User: How can a minibinder cover a surface that mixes exposed aromatic and aliphatic side chains with polar groups, which are costly to take out of water? The target is a transglycosylase SLT domain-containing protein from Bacillales.

Target: MGVPANWTAGLTELVGRESSWNPSAKNPNSTAHGYAQFLNATRSSYEKKTGLNYSNPVHQLVMMAQYVKDRYGTPEKALAFWDKNKWY

Starting 64-residue binder: SPPFSFDNGASQAKRREAFLALMNKHLAIAPAEGKGTLTFSQLLEVLENVHRAFLEWVERERAQ

Predicted structure:
Amino acid sequence: MGVPANWTAGLTELVGRESSWNPSAKNPNSTAHGYAQFLNATRSSYEKKTGLNYSNPVHQLVMMAQYVKDRYGTPEKALAFWDKNKWY
Amino acid sequence: SPPFSFDNGASQAKRREAFLALMNKHLAIAPAEGKGTLTFSQLLEVLENVHRAFLEWVERERAQ
Repeated sequence: MGVPANWTAGLTELVGRESSWNPSAKNPNSTAHGYAQFLNATRSSYEKKTGLNYSNPVHQLVMMAQYVKDRYGTPEKALAFWDKNKWY
Repeated sequence: SPPFSFDNGASQAKRREAFLALMNKHLAIAPAEGKGTLTFSQLLEVLENVHRAFLEWVERERAQ
């Protein structure tokens, strides 16, 4: 469950779009919070998959990277989806 | 600002630049295959260093 080393720019962009690089960001209209703005269902799924704890901001970033790899393949594809839909 | 916030007075562009620079710095020194994939442990270590350094940057910029 690793990610390519050259993802630094794309993940940085996605974190900024989701949370403005704020690990305590909260969406008042949903369960989304943190760097990755995971909803509770996504959080639970990736806690089970990775063994990590989403309450830890570092784990949020690791889980975000795994989600991007699994769902989109690359950060560039995730950003393209986000630009169209304003979520990922 | 007075409430909990990562707003240290820096622009969004400066925050982006700081975070990206930390990502590049710590990824470049990670013991990974240079052209390949970080292991799970390597990714965790890199991102731990990035997060810690970013918080230090936020505080440093605020405490001018």

Reply: It has to match nonpolar shapes while leaving polar groups a partner or access to water. The structures and outcomes here are computed, so experiments might disagree. Each mutant of the binder is made from, and compared with, the running best, initially the starting design.

User: What does Phe54Met do?

Reply: It is predicted to diminish binding greatly. Phe54, in binder helix 2, rests against target Trp21, whereas the mutant has no reliable bound structure. A flexible thioether probably substitutes poorly for contact between rings.

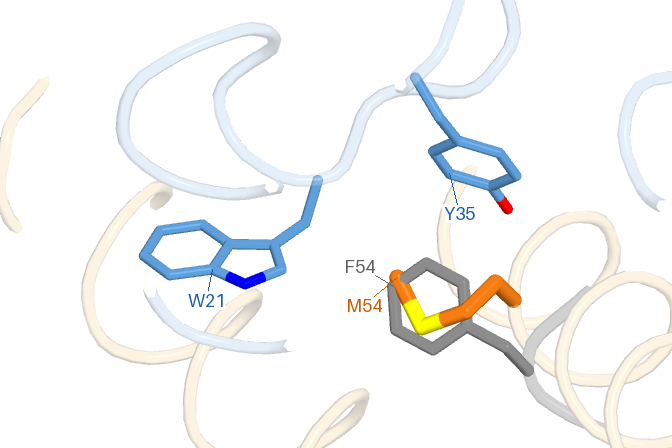
Phe54Met beside target Trp21 and Tyr35, with the old side chain gray, the new orange and target residues blue. Dashes in these pictures mark polar contacts in a single prediction; the discussion ignores those that don't recur across predictions.

User: And Leu47Ala?

Reply: Predicted binding is about unchanged. In helix 2, Leu47 touches target Leu61 and Val62, while alanine reaches only Leu61. Binder Leu43 picks up Val62, perhaps compensating. Leucine stays.

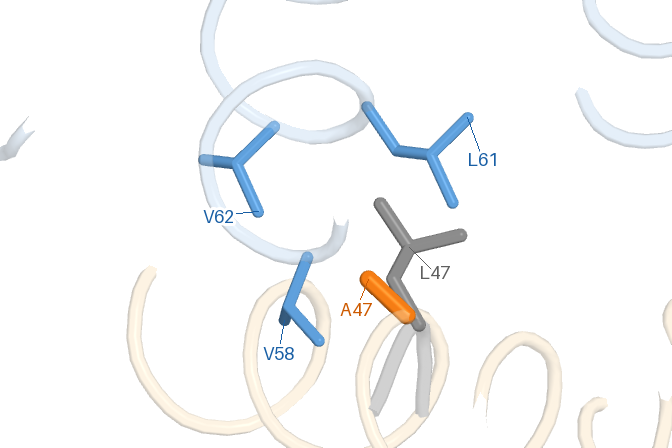
Leu47Ala beside target Val58, Leu61 and Val62.

User: What about Arg15Ala?

Reply: This mutant is predicted to bind far more tightly and becomes the running best. Arg15, in helix 1, hydrogen-bonds to the backbone of target Ser20 and Trp21; alanine merely grazes Trp21. Binder Phe6 and Gln12 gain packing against Trp21 and Ser20 respectively, although side-chain contacts with target Pro23 and Ala5 lapse. Removing a bulky charge may let its neighbors settle closer.

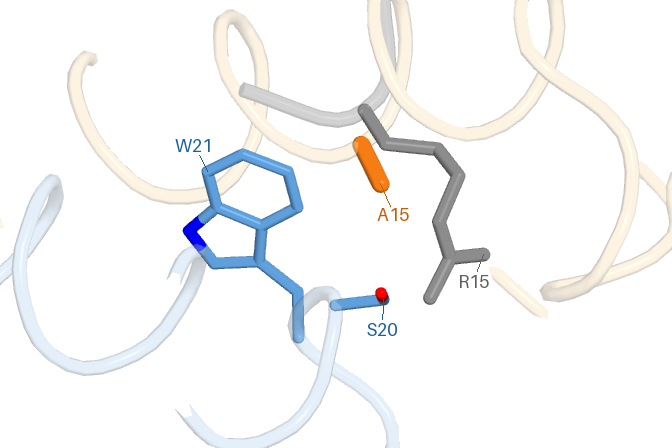
Arg15Ala beside target Ser20 and Trp21.

User: How does Leu47Arg fare?

Reply: It is a much poorer predicted binder. Arginine meets target Leu61 and Val62 just as leucine does, so the likely cost is burying a charge among hydrocarbons.

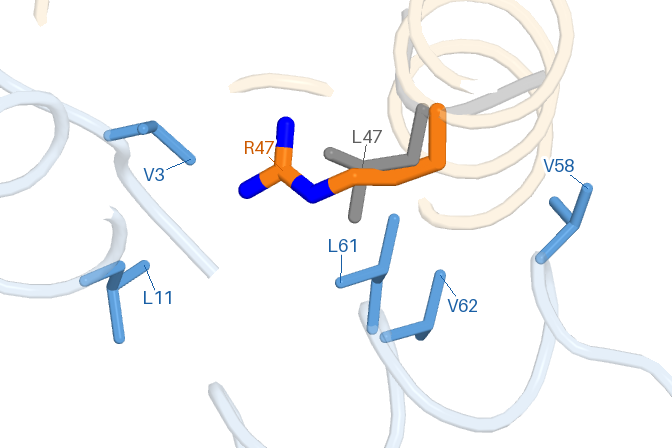
Leu47Arg among target Val3, Leu11, Val58, Leu61 and Val62.

User: And Leu27Ala?

Reply: Predicted binding is stronger, and the mutation is kept. Leu27, in helix 1, leans on target Thr8, while alanine only brushes Thr8 and Ala5. Binder Phe6, Leu38 and Phe40 gain contacts with target Pro23, Ala5 and Thr50 respectively, suggesting that less bulk here improves seating elsewhere.

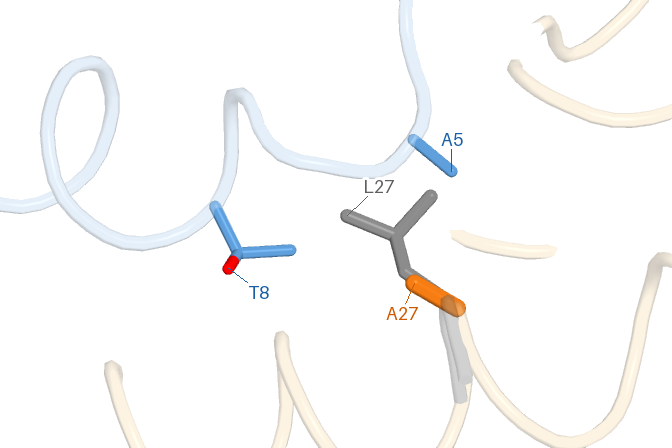
Leu27Ala beside target Ala5 and Thr8.

User: What does Glu17Pro do?

Reply: It makes little difference to predicted binding and is not kept. Neither residue holds a lasting target contact from this helix 1 position, and proline's tendency to disrupt helices brings no evident penalty.

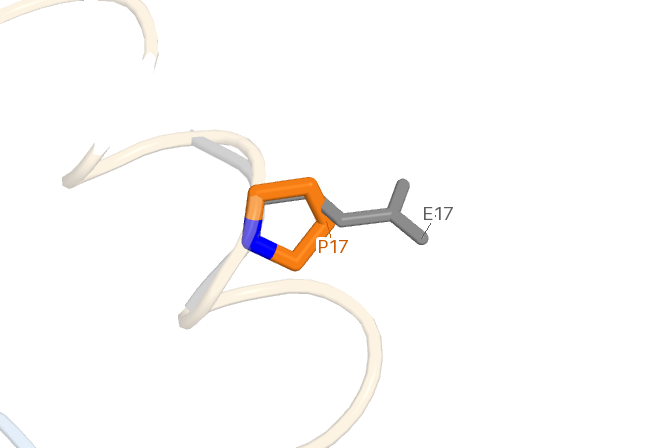
Glu17Pro, with no target residue near enough to draw.

User: And Leu55Met?

Reply: Predicted binding stays level. Methionine, in helix 2, lies against target Pro23, which leucine scarcely reaches, but the added contact brings no clear benefit. Leucine remains.

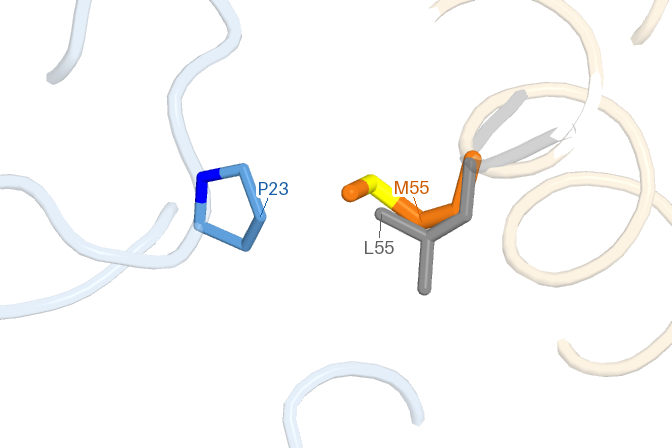
Leu55Met beside target Pro23.

User: What about Ala15Phe with Leu20Trp?

Reply: The mutant is predicted to bind far more weakly. In the running best, these helix 1 residues fit against the target, Ala15 at Trp21 and Leu20 at Ala9 and Thr12. With both enlarged, the binder cannot be placed confidently. Crowding is plausible, but neither mutation can be blamed individually.

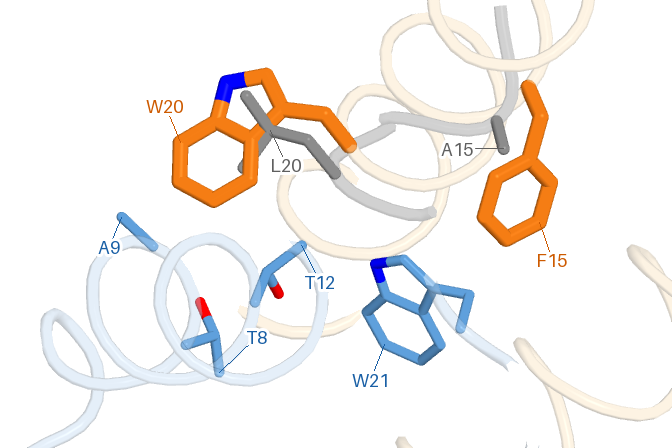
Ala15Phe and Leu20Trp beside target Thr8, Ala9, Thr12 and Trp21.

User: And Glu17Pro with Leu55Met?

Reply: Predicted binding is much the same, as with each alone. Pro17 stays off the target and Met55 again meets target Pro23. Neither is carried forward.

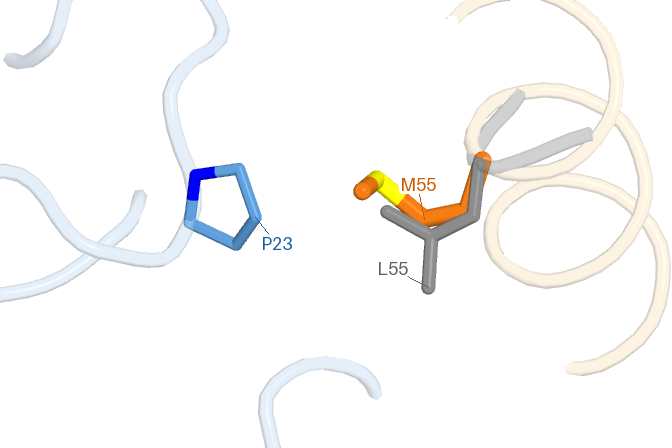
Leu55Met from this pair, beside target Pro23.

User: How does Asn24Gln with Phe54Asn fare?

Reply: It is a far poorer predicted binder. Asn24, in helix 1, hydrogen-bonds to target Thr8, and Phe54 contacts target Trp21; the mutant yields no dependable pose. Losing the ring could suffice, given Phe54Met, but the glutamine's share is unknown.

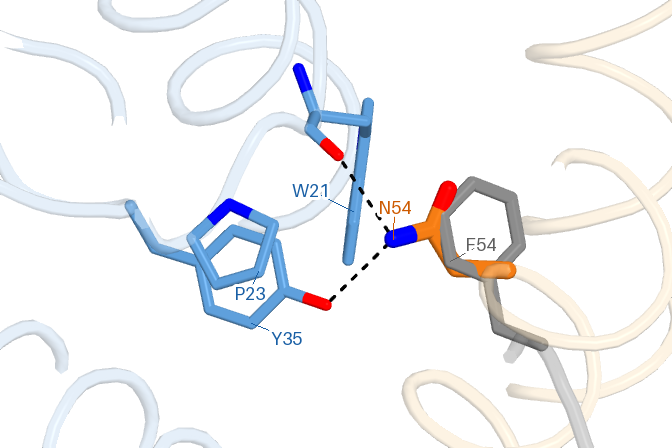
Phe54Asn beside target Trp21, Pro23 and Tyr35.

User: What does Glu48Leu do?

Reply: Predicted binding hardly moves, so glutamate stays. Both side chains reach target Val58 from helix 2, and glutamate's methylene groups may already provide enough nonpolar contact.

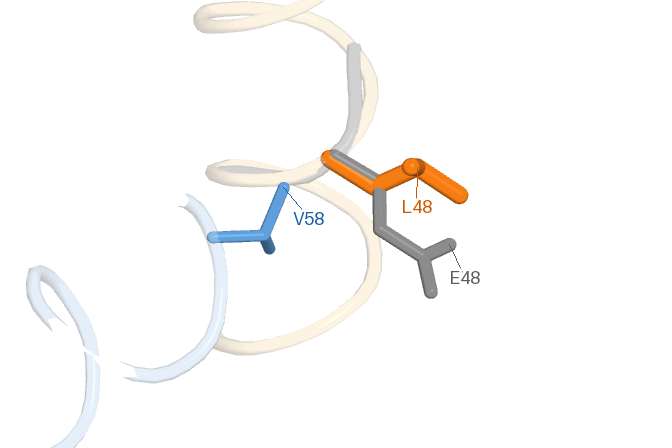
Glu48Leu beside target Val58.

User: And Glu17Pro with Leu47Ala?

Reply: This is a comparable predicted binder and is not adopted. Position 17 remains away from the target. Ala47 keeps target Leu61 and trades Val62 for Val58, while binder Leu43 again covers Val62.

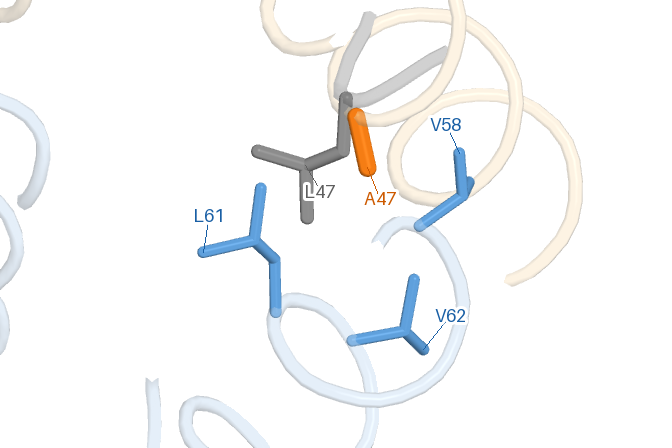
Leu47Ala from this pair, near target Val58, Leu61 and Val62.

User: What about Met23Ile with Leu43Met?

Reply: Together they are predicted to diminish binding. In helix 1, Met23 spans target Thr8 and Leu11, but isoleucine reaches only Thr8. In helix 2, Met43 adds target Val62 to leucine's contact with Val3. Binder Phe6 also loses target Pro23. Shorter reach at position 23 may matter, though the two effects are not separated.

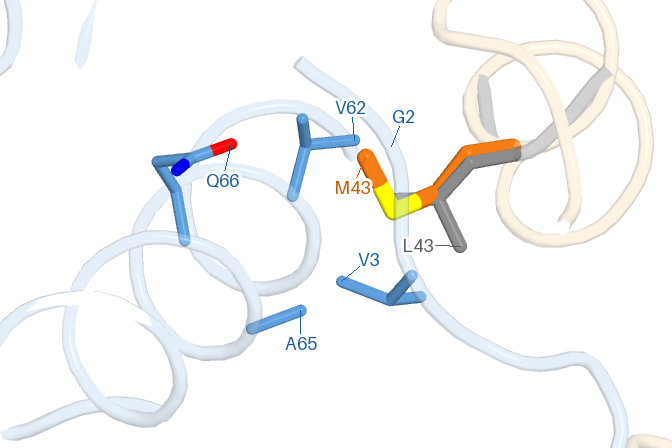
Leu43Met near target Val3, Val62, Ala65 and Gln66.

User: And Phe6Leu?

Reply: Predicted binding is weaker. From a binder loop, Phe6 spreads across target Trp21, Asn22 and Pro23, whereas leucine retains only Asn22. This patch seems to suit a broad, flat ring.

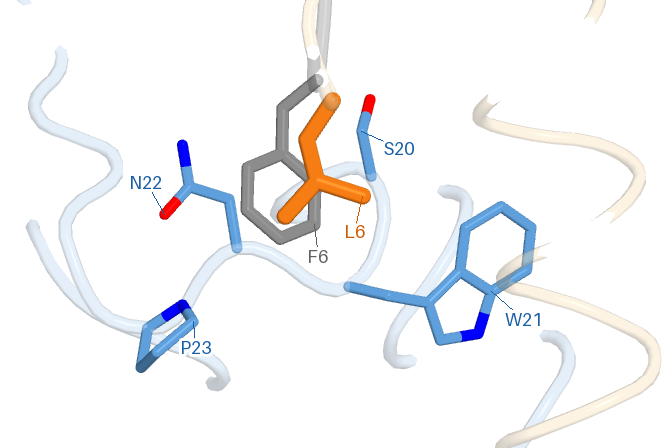
Phe6Leu beside target Ser20, Trp21, Asn22 and Pro23.

User: How does Phe19Leu with Leu44Arg fare?

Reply: It is predicted to bind much more weakly. Phe19, in helix 1, nestles among target Thr12, Trp21, Tyr35 and Leu61; leucine keeps only Thr12. In helix 2, Arg44 preserves the contact with target Val62 and adds a hydrogen bond to His59. Binder His51 and Phe54 lose target Pro23 and Trp21 respectively. An underfilled pocket is a likely cause, although the new charge could contribute.

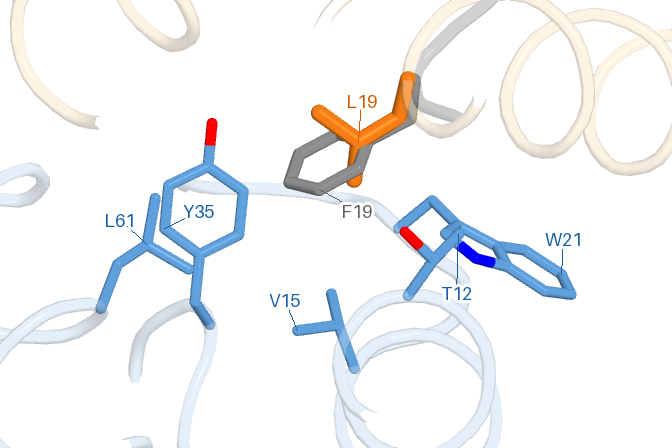
Phe19Leu among target Thr12, Val15, Trp21, Tyr35 and Leu61.

User: And Pro31Asp with Leu47Ala?

Reply: The pair is predicted to boost binding, and both enter the running best. In a binder loop, Asp31 touches target Ala5, where proline has no persistent contact. Ala47 again trades target Val62 for Val58, with binder Leu43 covering Val62, while contacts with target Gly2 and Pro23 drop elsewhere. Leu47Ala looks neutral in the earlier mutants, which points toward Asp31, but the gain could require both.

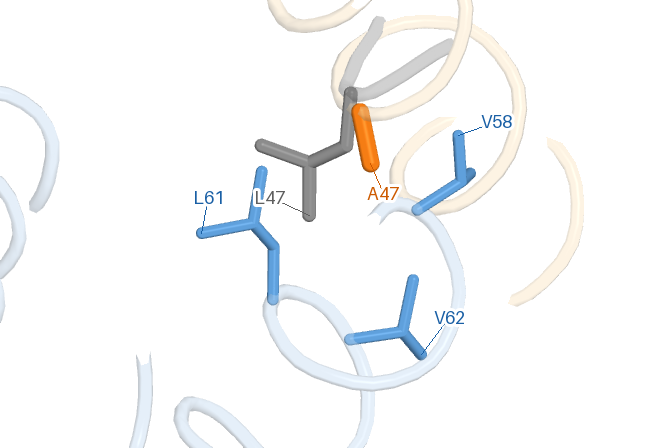
Leu47Ala with target Val58, Leu61 and Val62.

User: What does Phe6Tyr do?

Reply: Predicted binding is essentially unaltered, and phenylalanine stays. Both rings cover target Trp21 and Asn22, consistent with the ring mattering and the hydroxyl being tolerated.

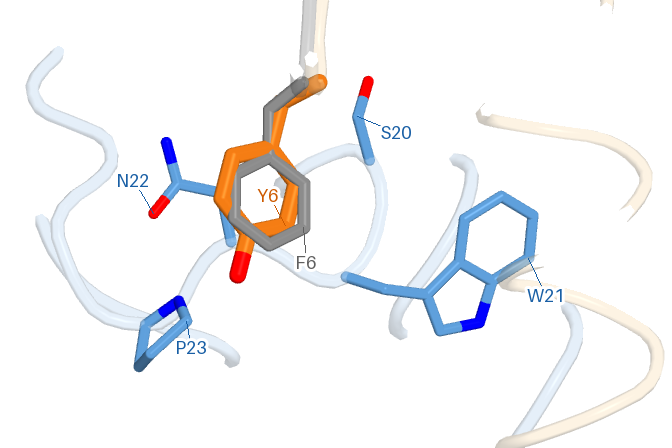
Phe6Tyr beside target Ser20, Trp21, Asn22 and Pro23.

User: And Leu43Ile?

Reply: It is a poorer predicted binder. Both isomers touch target Val3 and Val62, so those contacts do not explain it. Branching nearer the backbone may alter the fit, as binder Ala15 loses target Trp21.

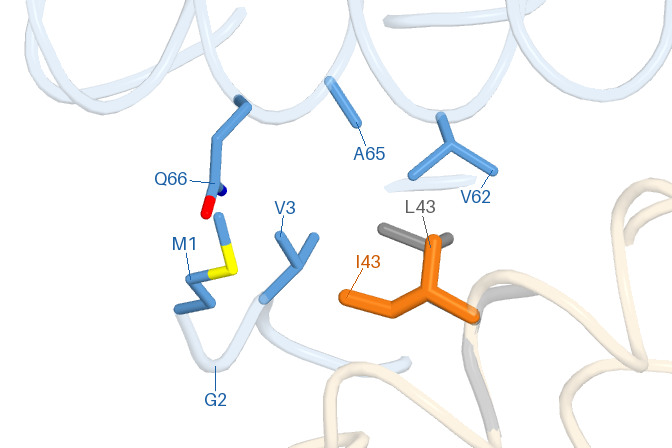
Leu43Ile near target Val3, Val62, Ala65 and Gln66.

User: What about Arg16Phe with Phe40Met?

Reply: Predicted binding is far weaker. Arg16, in helix 1, forms a salt bridge with target Glu13 and lies along Trp21. Phe40, in helix 2, contacts target Met1, Thr50, Leu52 and Val62. In the mutant the binder shifts: Phe16 enters the pocket that held Phe19, the salt bridge disappears, and Met40 only skims Met1. Either mutation could drive the loss.

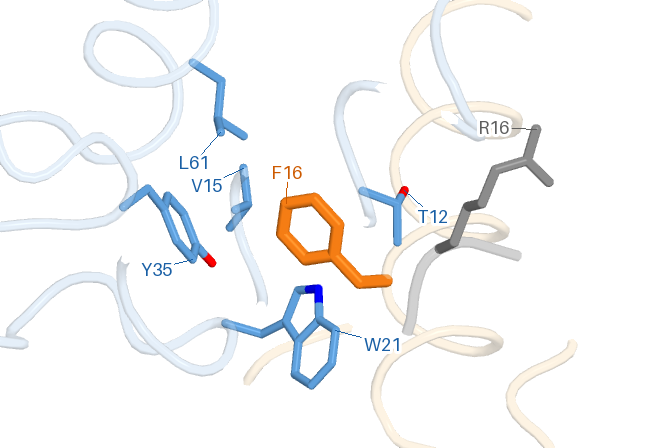
Arg16Phe, with the old binder overlaid on the new pose, among target Thr12, Val15, Trp21, Tyr35 and Leu61.

User: Which design is best overall?

Reply: The one carrying Arg15Ala, Leu27Ala, Pro31Asp and Leu47Ala, a far better predicted binder than the start, with a confidently modelled interface.

Its sequence: SPPFSFDNGASQAKAREAFLALMNKHAAIADAEGKGTLTFSQLLEVAENVHRAFLEWVERERAQ

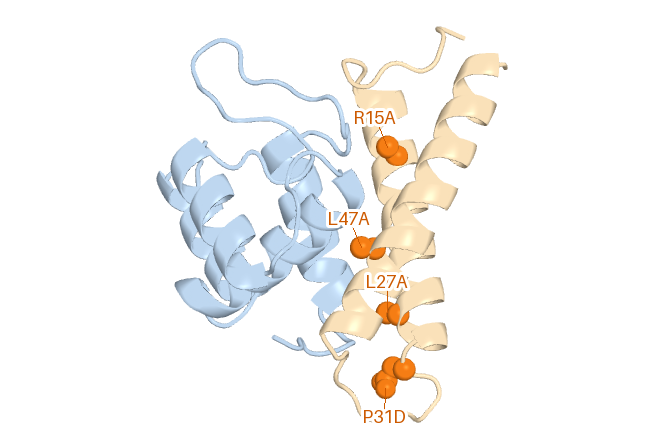
The whole final complex, with the target pale blue, the binder pale orange and side chains that differ from the start as orange spheres.

User: What does this target want from a binder?

Reply: The predictions favor aromatic rings around target Trp21: phenylalanine or tyrosine at binder position 6, Phe54 and probably Phe19. Near target Val62, they favor leucine over isoleucine at 43, and probably Phe40. The evidence for Phe19 and Phe40 comes from paired mutations.

The modelled interface also keeps polar links from binder Arg16 to target Glu13, Asn24 to Thr8 and His51 to Tyr35, plus backbone hydrogen bonds from binder Gly36 and Leu38 to target Ala5 and Val3.

On the binder, alanine is favored at 15 and 27, as is Asp31 alongside Ala47, while 17, 48 and 55 tolerate the mutations tried. The predictions argue against bulk at 15, arginine at 47 against the nonpolar patch, and replacing the interface rings with nonaromatic side chains.